# Fitting a nanobody to a helical face of stage III sporulation protein D

The surface this nanobody covered on Clostridium stage III sporulation protein D was built from helices, with charged and polar side chains lying beside a small aromatic patch.

Target sequence: MSLCNKVQERIIEEANYIITTKHTIRATAKAFNISKSTIYLDVTSRLFSINKDLYYEVRQVLEFNKKWRYSRGGKACQIRKRGKSLND

Starting nanobody: QWQLVESGGGLVQAGGSLRLSCTASGFTVSTYVMGWYRQTAGNEREWVAAIYTYGPTAYADSVKGRFTISRDNAKNTVYLQMNSLKPEDTAVYYCAAGTPDIDVRSLKPPYWGQGTPVTVSS

Predicted starting complex, target first:
């Protein structure tokens, strides 16, 4: 997949924003004024092609946010100690 | 010759407000990730706030809800509005610029201003 430099820079900014703020895809879409589906595409398939290290860091945030939603009452405190056993 | 010049620091009582300004010359602030950092005596600099090229803003937990970063592209200037100031906000405040790939928390932006001191008295 070939993306122009401006699109790649945007995707990298989206990734760093998510990593820094721990915000969801929805909150990120609102902040950037870009659709949720575009942000999702940017930080999943497109980001993997651009920078794999950022991709995995963003994925950790997205998985943490997903686990937080399931755990009710905010008790998702030590997911790194449990590894990657999120929702099966 | 790229420069960042901070201004607006000073002495203020706890609960008060200050507005810091950072004016750039030699480059356009809207094309860089702009940030505010602060340093207390004997400590390392800490990240305070950032504004990304596309407009989104981010804040350290210690200042969320009290500080607001903004940008005026016509004046090539970035601002930090500091409300509800506390004595622990006392520091020298630095403006910094980094490329879009910067992690603002890394404390390694390539360009820094000279700093503007802020003292919050109890």
């Amino acid at each position: 997949m070939s993306l122009c430099n401006k699109v790649q820079e945007r995707i990298i900014e989206e990734a760093n924003y998510i990593i820094t703020t721990k915000h969801t895809i929805r909150a990120t879409a609102k902040a950037f004024n870009i659709s949720k589906s575009t942000i999702y595409l940017d930080v999943t398939s497109r980001l993997f092609s651009i920078n794999k290290d950022l991709y995995y860091e963003v994925r950790q945030v997205l998985e943490f946010n997903k686990k937080w939603r399931y755990s009710r009452g905010g008790k998702a405190c030590q997911i790194r100690k449990r590894g990657k056993s999120l929702n099966d | 010759q790229w420069q960042l010049v901070e201004s607006g620091g000073g002495l203020v009582q706890a609960g008060g407000s200050l507005r810091l300004s950072c004016t750039a010359s030699g480059f356009t602030v809207s094309t860089y990730v702009m940030g505010w950092y602060r340093q207390t005596a004997g400590n390392e600099r800490e990240w305070v706030a950032a504004i990304y090229t596309y407009g989104p803003t981010a804040y350290a937990d210690s200042v969320k809800g009290r500080f607001t970063i903004s940008r005026d592209n016509a004046k090539n200037t970035v601002y930090l509005q500091m409300n509800s100031l506390k004595p622990e906000d006392t520091a020298v405040y630095y403006c910094a610029a980094g490329t879009p790939d910067i992690d603002v928390r890394s404390l390694k932006p390539p360009y820094w201003g000279q700093g503007t001191p802020v003292t919050v008295s109890s």

Every structure and outcome here reflects a prediction model's view of the interface, and none was measured in a lab. Numbering runs sequentially along each chain and follows no antibody scheme.

At the start, the binder's CDR2 lay against target Arg10, Glu13, Tyr17, Ala31 and Phe32. CDR3 reached target Glu9, Glu13 and Thr20, and framework Trp47 also rested on Thr20. A script chose each round's edits and applied them to the best design so far, called the reference.

## Round 1: P56M

Applied to this binder, P56M was predicted to be highly detrimental to binding. Pro56 in CDR2 had nestled against target Tyr17, Ala31 and Phe32, whereas the methionine variant could not be placed reliably. A long, flexible chain may have been a poor substitute for a compact ring that also restrains the loop.

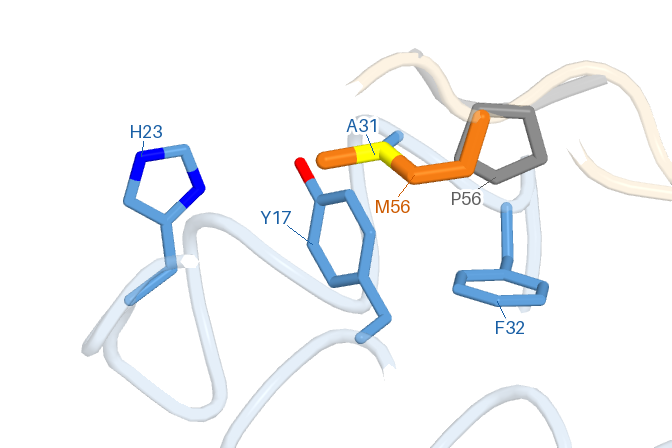
P56M laid onto the earlier pose, with the old side chain gray, the new one orange, and target Tyr17, His23, Ala31 and Phe32 blue. These views use one predicted model apiece and draw its polar contacts as dashes; some don't hold up in repeat predictions, and the text doesn't count them.

## Round 2: A58T

With A58T, binding was expected to decrease relative to the reference. Ala58 in CDR2 had only grazed target Thr20 and Thr21, and threonine left the docking uncertain. There may have been too little room for a branched side chain.

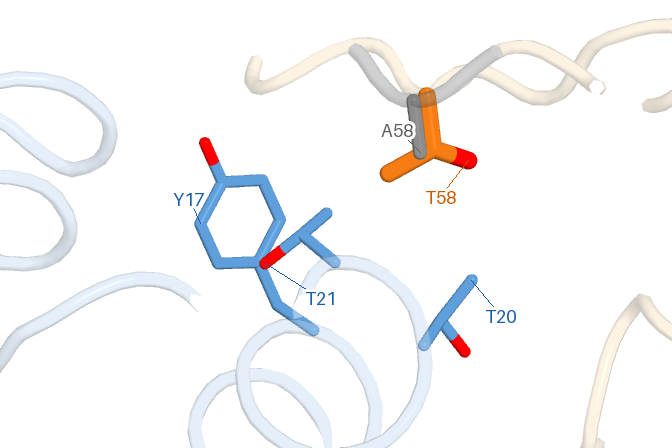
A58T beside target Tyr17, Thr20 and Thr21.

## Round 3: P56Y

According to the structural model, P56Y greatly decreased binding. Proline's fit against target Tyr17, Ala31 and Phe32 gave way to an unresolved binding mode. Aromatic rings often pair well, but tyrosine apparently could not replace the shape or stiffness of proline.

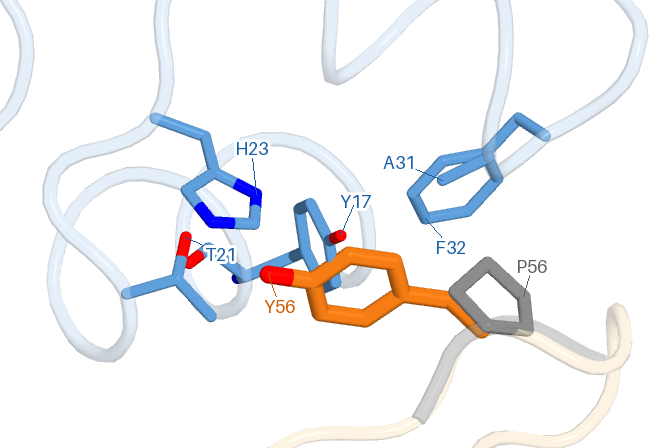
P56Y laid onto the earlier pose, near target Tyr17, Ala31 and Phe32.

## Round 4: Y54T

Compared with the reference, Y54T was predicted to bind worse. Tyr54 in CDR2 had leaned on target Arg10 and Phe32 while its backbone hydrogen-bonded to Glu13. Threonine added another bond to Glu13 but no longer reached Arg10, suggesting that the lost packing outweighed the new bond.

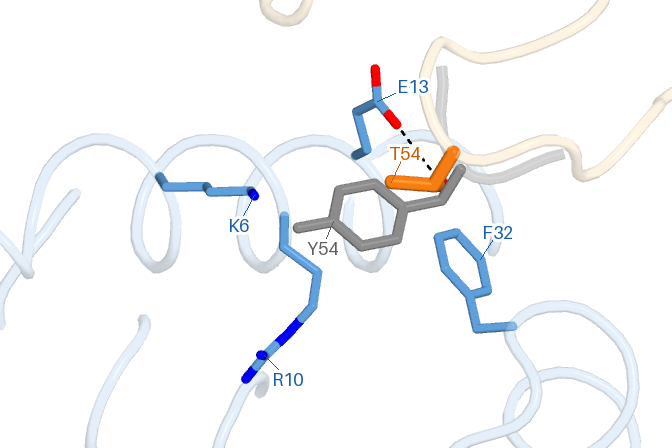
Y54T with target Lys6, Arg10, Glu13 and Phe32.

## Round 5: I102L

For I102L, predicted affinity rose, and the variant replaced the starting design as the reference. Both isomers at this CDR3 position merely brushed target Asn16, so the contacts did not explain the gain.

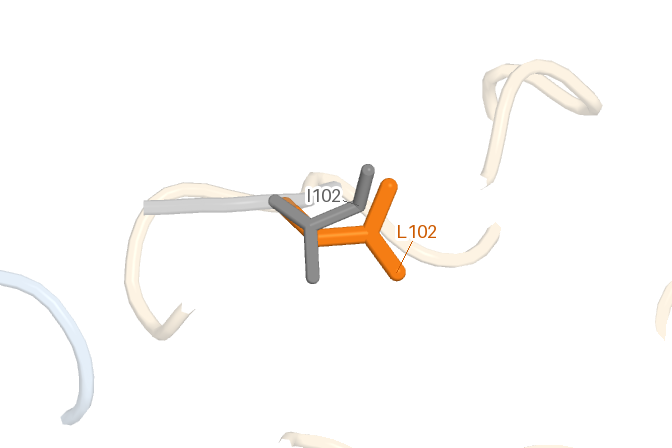
I102L, with no target residue close enough to be drawn.

## Round 6: P56E

P56E was a large regression in modelled binding. Where binder Pro56 had covered target Tyr17, Ala31 and Phe32, glutamate gave no dependable placement. Burying a charge there would probably be costly, although uncharged replacements had fared badly too.

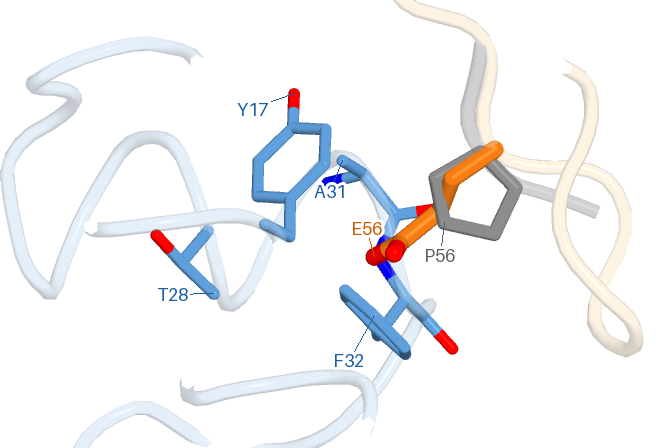
P56E laid onto the earlier pose, near target Tyr17, Thr28, Ala31 and Phe32.

## Round 7: Y54R

Y54R was predicted to benefit binding and was carried forward. Like tyrosine, arginine lay against target Arg10 and Phe32, though the backbone bond to Glu13 was not seen in this round. Its long aliphatic stem plausibly preserved the packing despite the neighbouring positive charge, but the contacts did not show why it surpassed tyrosine.

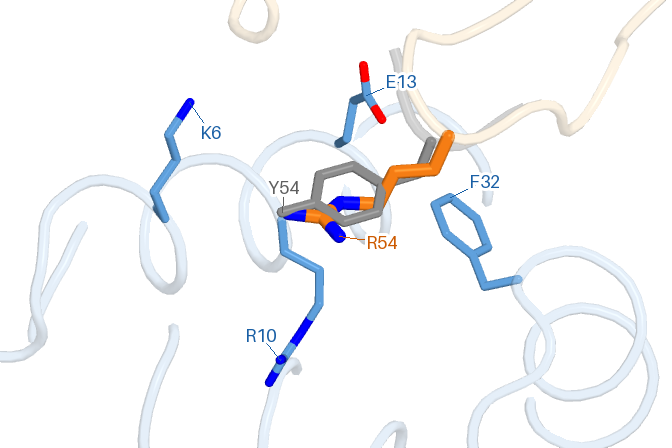
Y54R with target Lys6, Arg10, Glu13 and Phe32.

## Round 8: V104H

Once V104H was introduced, binding was expected to drop sharply. Histidine at this CDR3 position pressed on target Thr20, which valine had only skimmed. Binder Arg105 traded its own Thr20 contact for a salt bridge with target Glu57, and binder Asp101 lost its backbone bond to target Asn16. The larger ring seemed to gain contact at the expense of the surrounding loop.

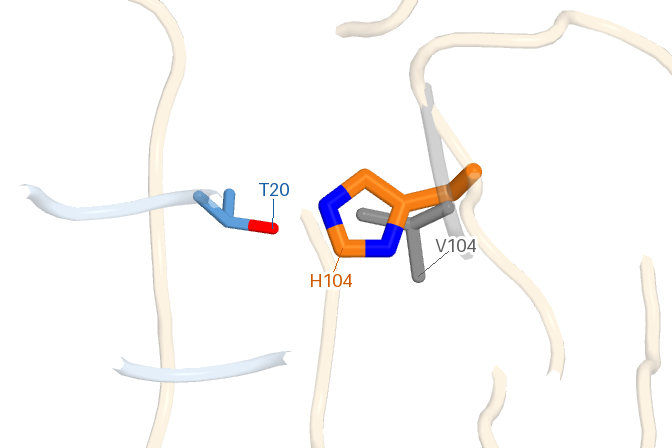
V104H next to target Thr20.

## Round 9: R54S

In the model, R54S decreased binding. Serine kept the contact with target Phe32 and hydrogen-bonded to Glu13, but gave up arginine's packing against Arg10. This echoed threonine and again pointed to the value of reach at binder position 54.

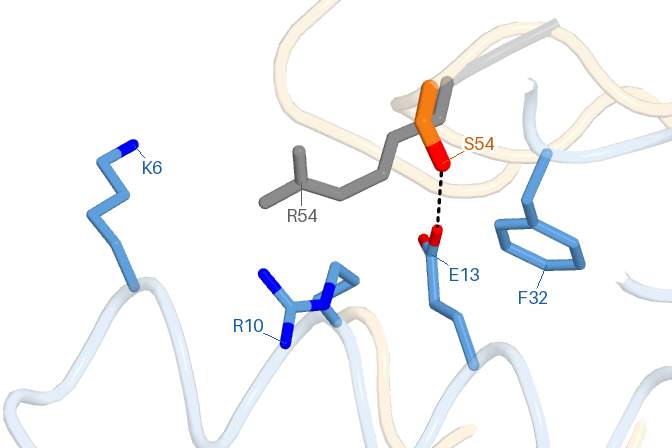
R54S with target Lys6, Arg10, Glu13 and Phe32.

## Round 10: P56V

Set against the reference, P56V was judged far worse in predicted binding. Valine met target Tyr17, Ala31 and Phe32 just as proline had, while the charge of binder Arg54 came close to that of target Arg10. Covering the patch was apparently insufficient, which suggested that proline also shaped the loop.

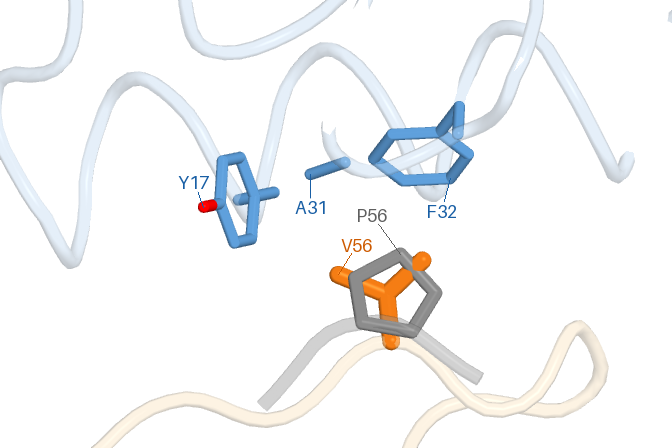
P56V against target Tyr17, Ala31 and Phe32.

## Round 11: P56L

For P56L, computed affinity fell steeply. Leucine is hydrophobic enough to suit proline's partners, target Tyr17, Ala31 and Phe32, yet no convincing complex emerged. Loss of the proline ring was the simplest explanation common to all the replacements.

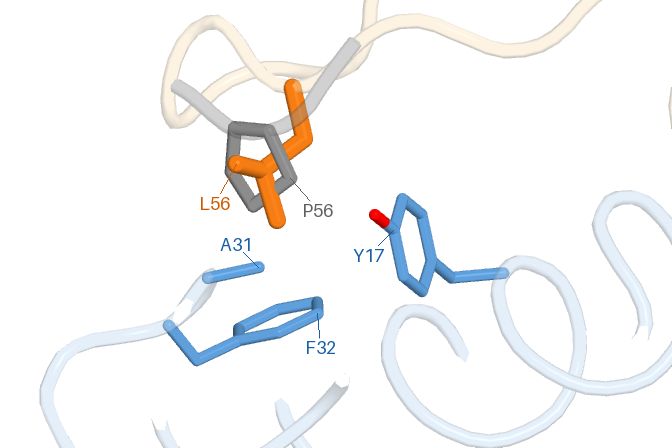
P56L with target Tyr17, Ala31 and Phe32.

## Round 12: D103R

D103R was an improvement in predicted binding and joined I102L and Y54R in the reference. Asp103 in CDR3 had scarcely met target Asn16 and Thr20, whereas arginine hydrogen-bonded to Asn16 and formed a salt bridge with Glu57. A long positive side chain probably suited that acidic neighbour better than a short negative one. Binder Arg105 also exchanged packing on target Thr20 for a bond to its backbone and no longer sat near the like charge of target Lys22.

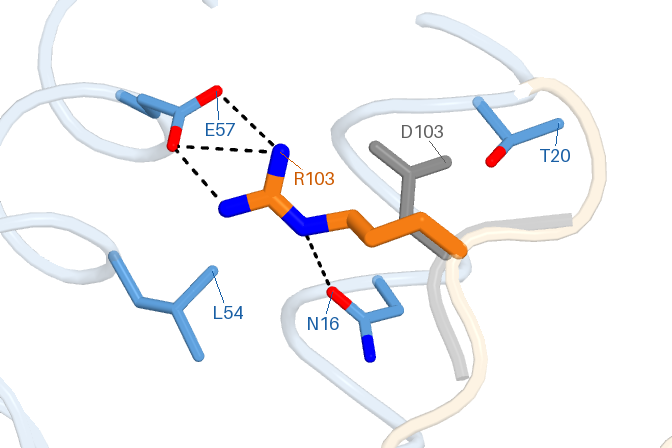
D103R among target Asn16, Thr20, Leu54 and Glu57.

## Round 13: T31S, Y52F, P100S and D101L

Together, T31S, Y52F, P100S and D101L were predicted to be very harmful to binding. Position 31 in CDR1 made no lasting contact either way, and Phe52 in CDR2 added target Asn16 to tyrosine's contacts with Glu13 and Tyr17. In CDR3, Ser100 lost proline's packing on target Glu9 and only grazed Ile12 and Asn16, while Leu101 rested on target Ile12 without aspartate's backbone bond to Asn16.

Binder Arg103 lost its Asn16 bond too, although Arg54 gained a salt bridge with target Glu13. A loosened CDR3 was a plausible cause, but no single edit could be blamed.

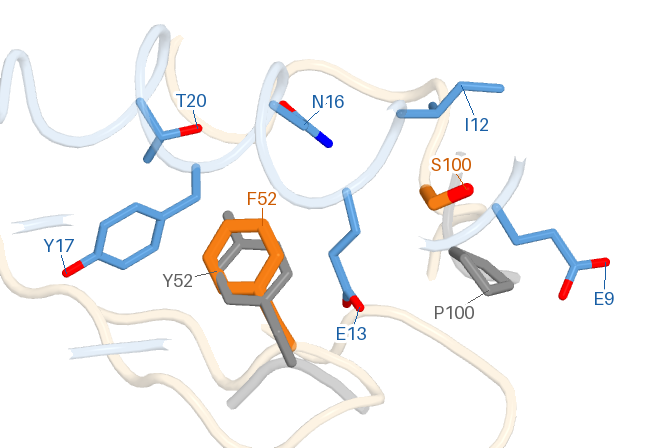
Y52F and P100S with target Glu9, Ile12, Glu13, Asn16 and Tyr17.

## Round 14: T53A, A58W, V104N and R105T

With T53A, A58W, V104N and R105T combined, binding was expected to fall far below the reference. Thr53 in CDR2 had held target Glu13 through backbone and side-chain hydrogen bonds, while binder Ala58, Val104 and Arg105 had respectively brushed, covered and bonded to target Thr20. The variant found no trustworthy pose. Removing a hydroxyl, adding a bulky tryptophan or disturbing the Thr20 contacts could each have contributed.

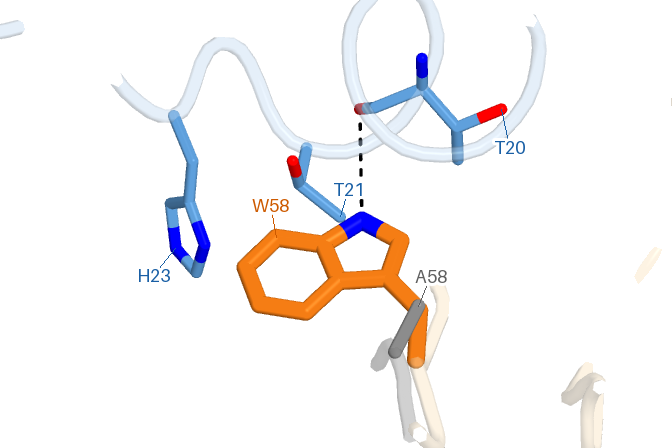
A58W near target Thr20, Thr21 and His23.

## Round 15: V33I, Y52F, P100L and L102I

According to the model, V33I, Y52F, P100L and L102I jointly increased binding, and all were carried forward. Ile33 in CDR1 lightly touched target Asn16 as well as Glu13, and Phe52 again added packing on Asn16. Leu100 kept the contact with target Glu9, and both it and the restored Ile102 gained backbone bonds to Asn16.

Binder Arg54 formed a salt bridge with target Glu13, while binder Arg103 swapped its Asn16 bond for packing on target Leu54. Replacing proline may have let CDR3 settle around Asn16, but the credit belonged to the whole set.

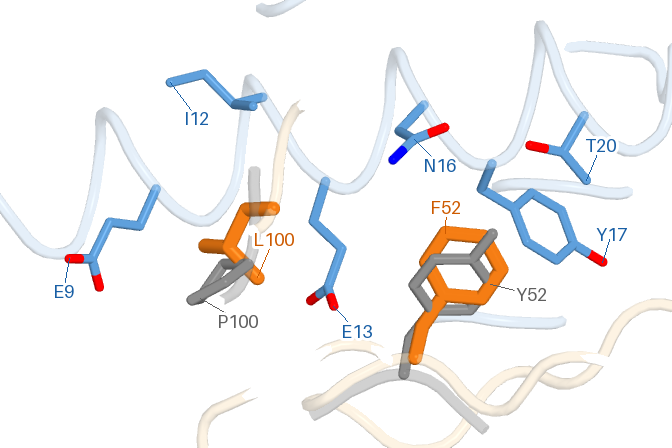
Y52F and P100L with target Glu9, Ile12, Glu13, Asn16 and Tyr17.

## Round 16: D101I

Beside the reference, D101I was judged much worse in computed binding. Asp101 had only skimmed target Ile12, Asn16 and Leu54, whereas isoleucine settled on Ile19 and the pose shifted. Binder Val104 and Leu107 reached target Leu54, and binder Ser106 bonded to target Asn51. However, Leu100 left target Glu9, and both Leu100 and Ile102 lost their backbone bonds to Asn16. The hydrophobic side chain seemed to draw CDR3 into a poorer arrangement.

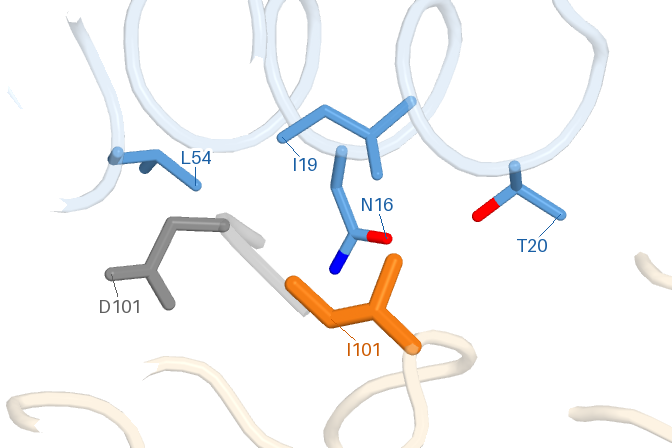
D101I, with the old binder laid onto the new pose, near target Asn16, Ile19, Thr20 and Leu54.

## Round 17: F52Y, R54G, L100V and D101G

For the combination of F52Y, R54G, L100V and D101G, predicted affinity fell. Tyr52 added hydrogen bonds to target Asn16 and Thr20, Val100 added packing on target Ile12 and Glu13, and position 101 stayed peripheral. Gly54, however, lost arginine's hold on target Arg10, Phe32 and Glu13. Binder Arg103 also left target Leu54, while Arg105 gained packing on Thr20. The missing arginine or the flexibility of two glycines may have outweighed the gains.

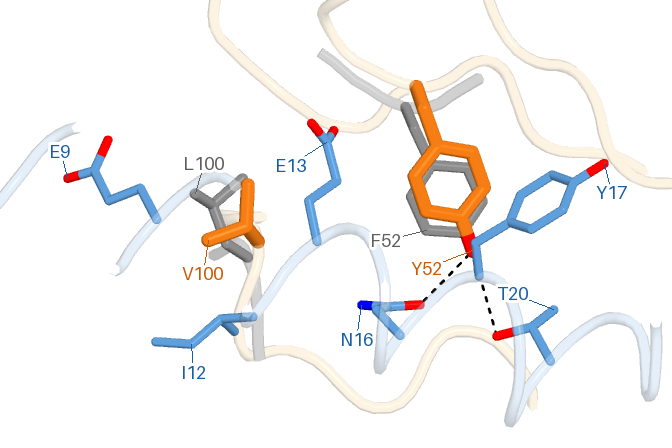
F52Y and L100V with target Glu9, Ile12, Glu13, Asn16, Tyr17 and Thr20.

## Round 18: I33T

I33T was a major step back in modelled binding. Threonine hydrogen-bonded to target Glu13, which isoleucine had hardly touched, but binder Ile102, Arg103 and Val104 lost their respective contacts with target Asn16, Leu54 and Thr20. A hydrophobic residue at position 33 may therefore have helped mainly by supporting CDR3.

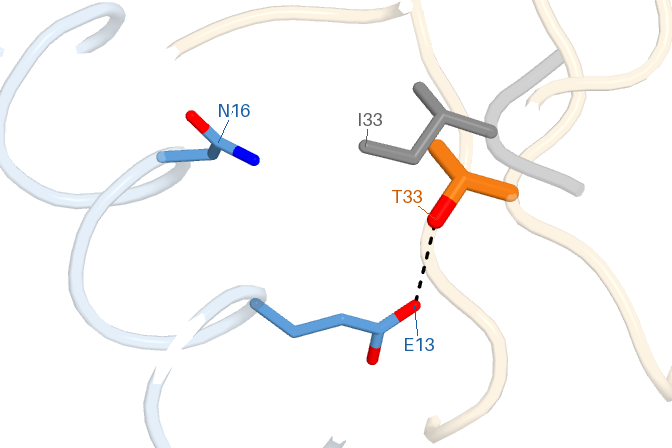
I33T beside target Glu13 and Asn16.

## The best design and what the target wanted

The best design came from round 15 and was predicted to bind far better than the start. It carried V33I, Y52F, Y54R, P100L and D103R, with position 102 back at isoleucine.

Final nanobody: QWQLVESGGGLVQAGGSLRLSCTASGFTVSTYIMGWYRQTAGNEREWVAAIFTRGPTAYADSVKGRFTISRDNAKNTVYLQMNSLKPEDTAVYYCAAGTLDIRVRSLKPPYWGQGTPVTVSS

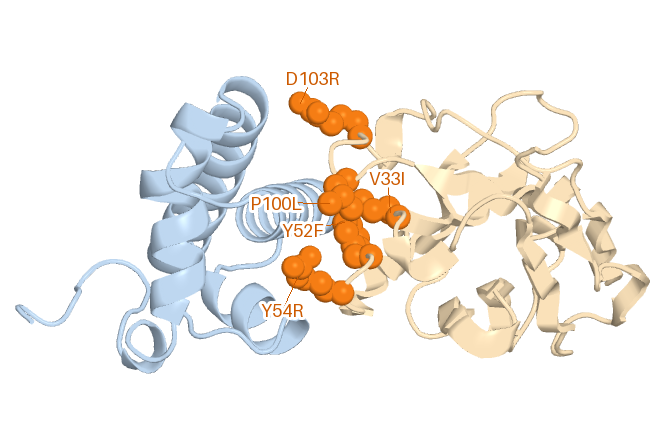
The whole final complex, with the target pale blue, the binder pale orange and side chains that differ from the start as orange spheres.

In CDR2, the predictions favored proline at 56 against target Tyr17, Ala31 and Phe32, and a long side chain at 54, preferably arginine, spanning target Arg10, Phe32 and Glu13. An aromatic ring at 52 and the hydrogen-bonding Thr53 completed the grip on Glu13, though neither position was tested alone.

In CDR3, they favored arginine at 103 facing target Glu57, and a loop in which Leu100 and Ile102 offered their backbones to target Asn16. Binder Trp47, Val104 and Arg105 gathered around target Thr20, and a hydrophobic residue at 33 appeared to steady the loop.

The predictions disfavored every tested replacement of binder Pro56, short side chains at 54, threonine at 33 or 58, histidine at 104 and isoleucine in place of Asp101. A new hydrogen bond or hydrophobic contact tended not to pay when it cost the packing on target Arg10 or the CDR3 backbone's hold on Asn16.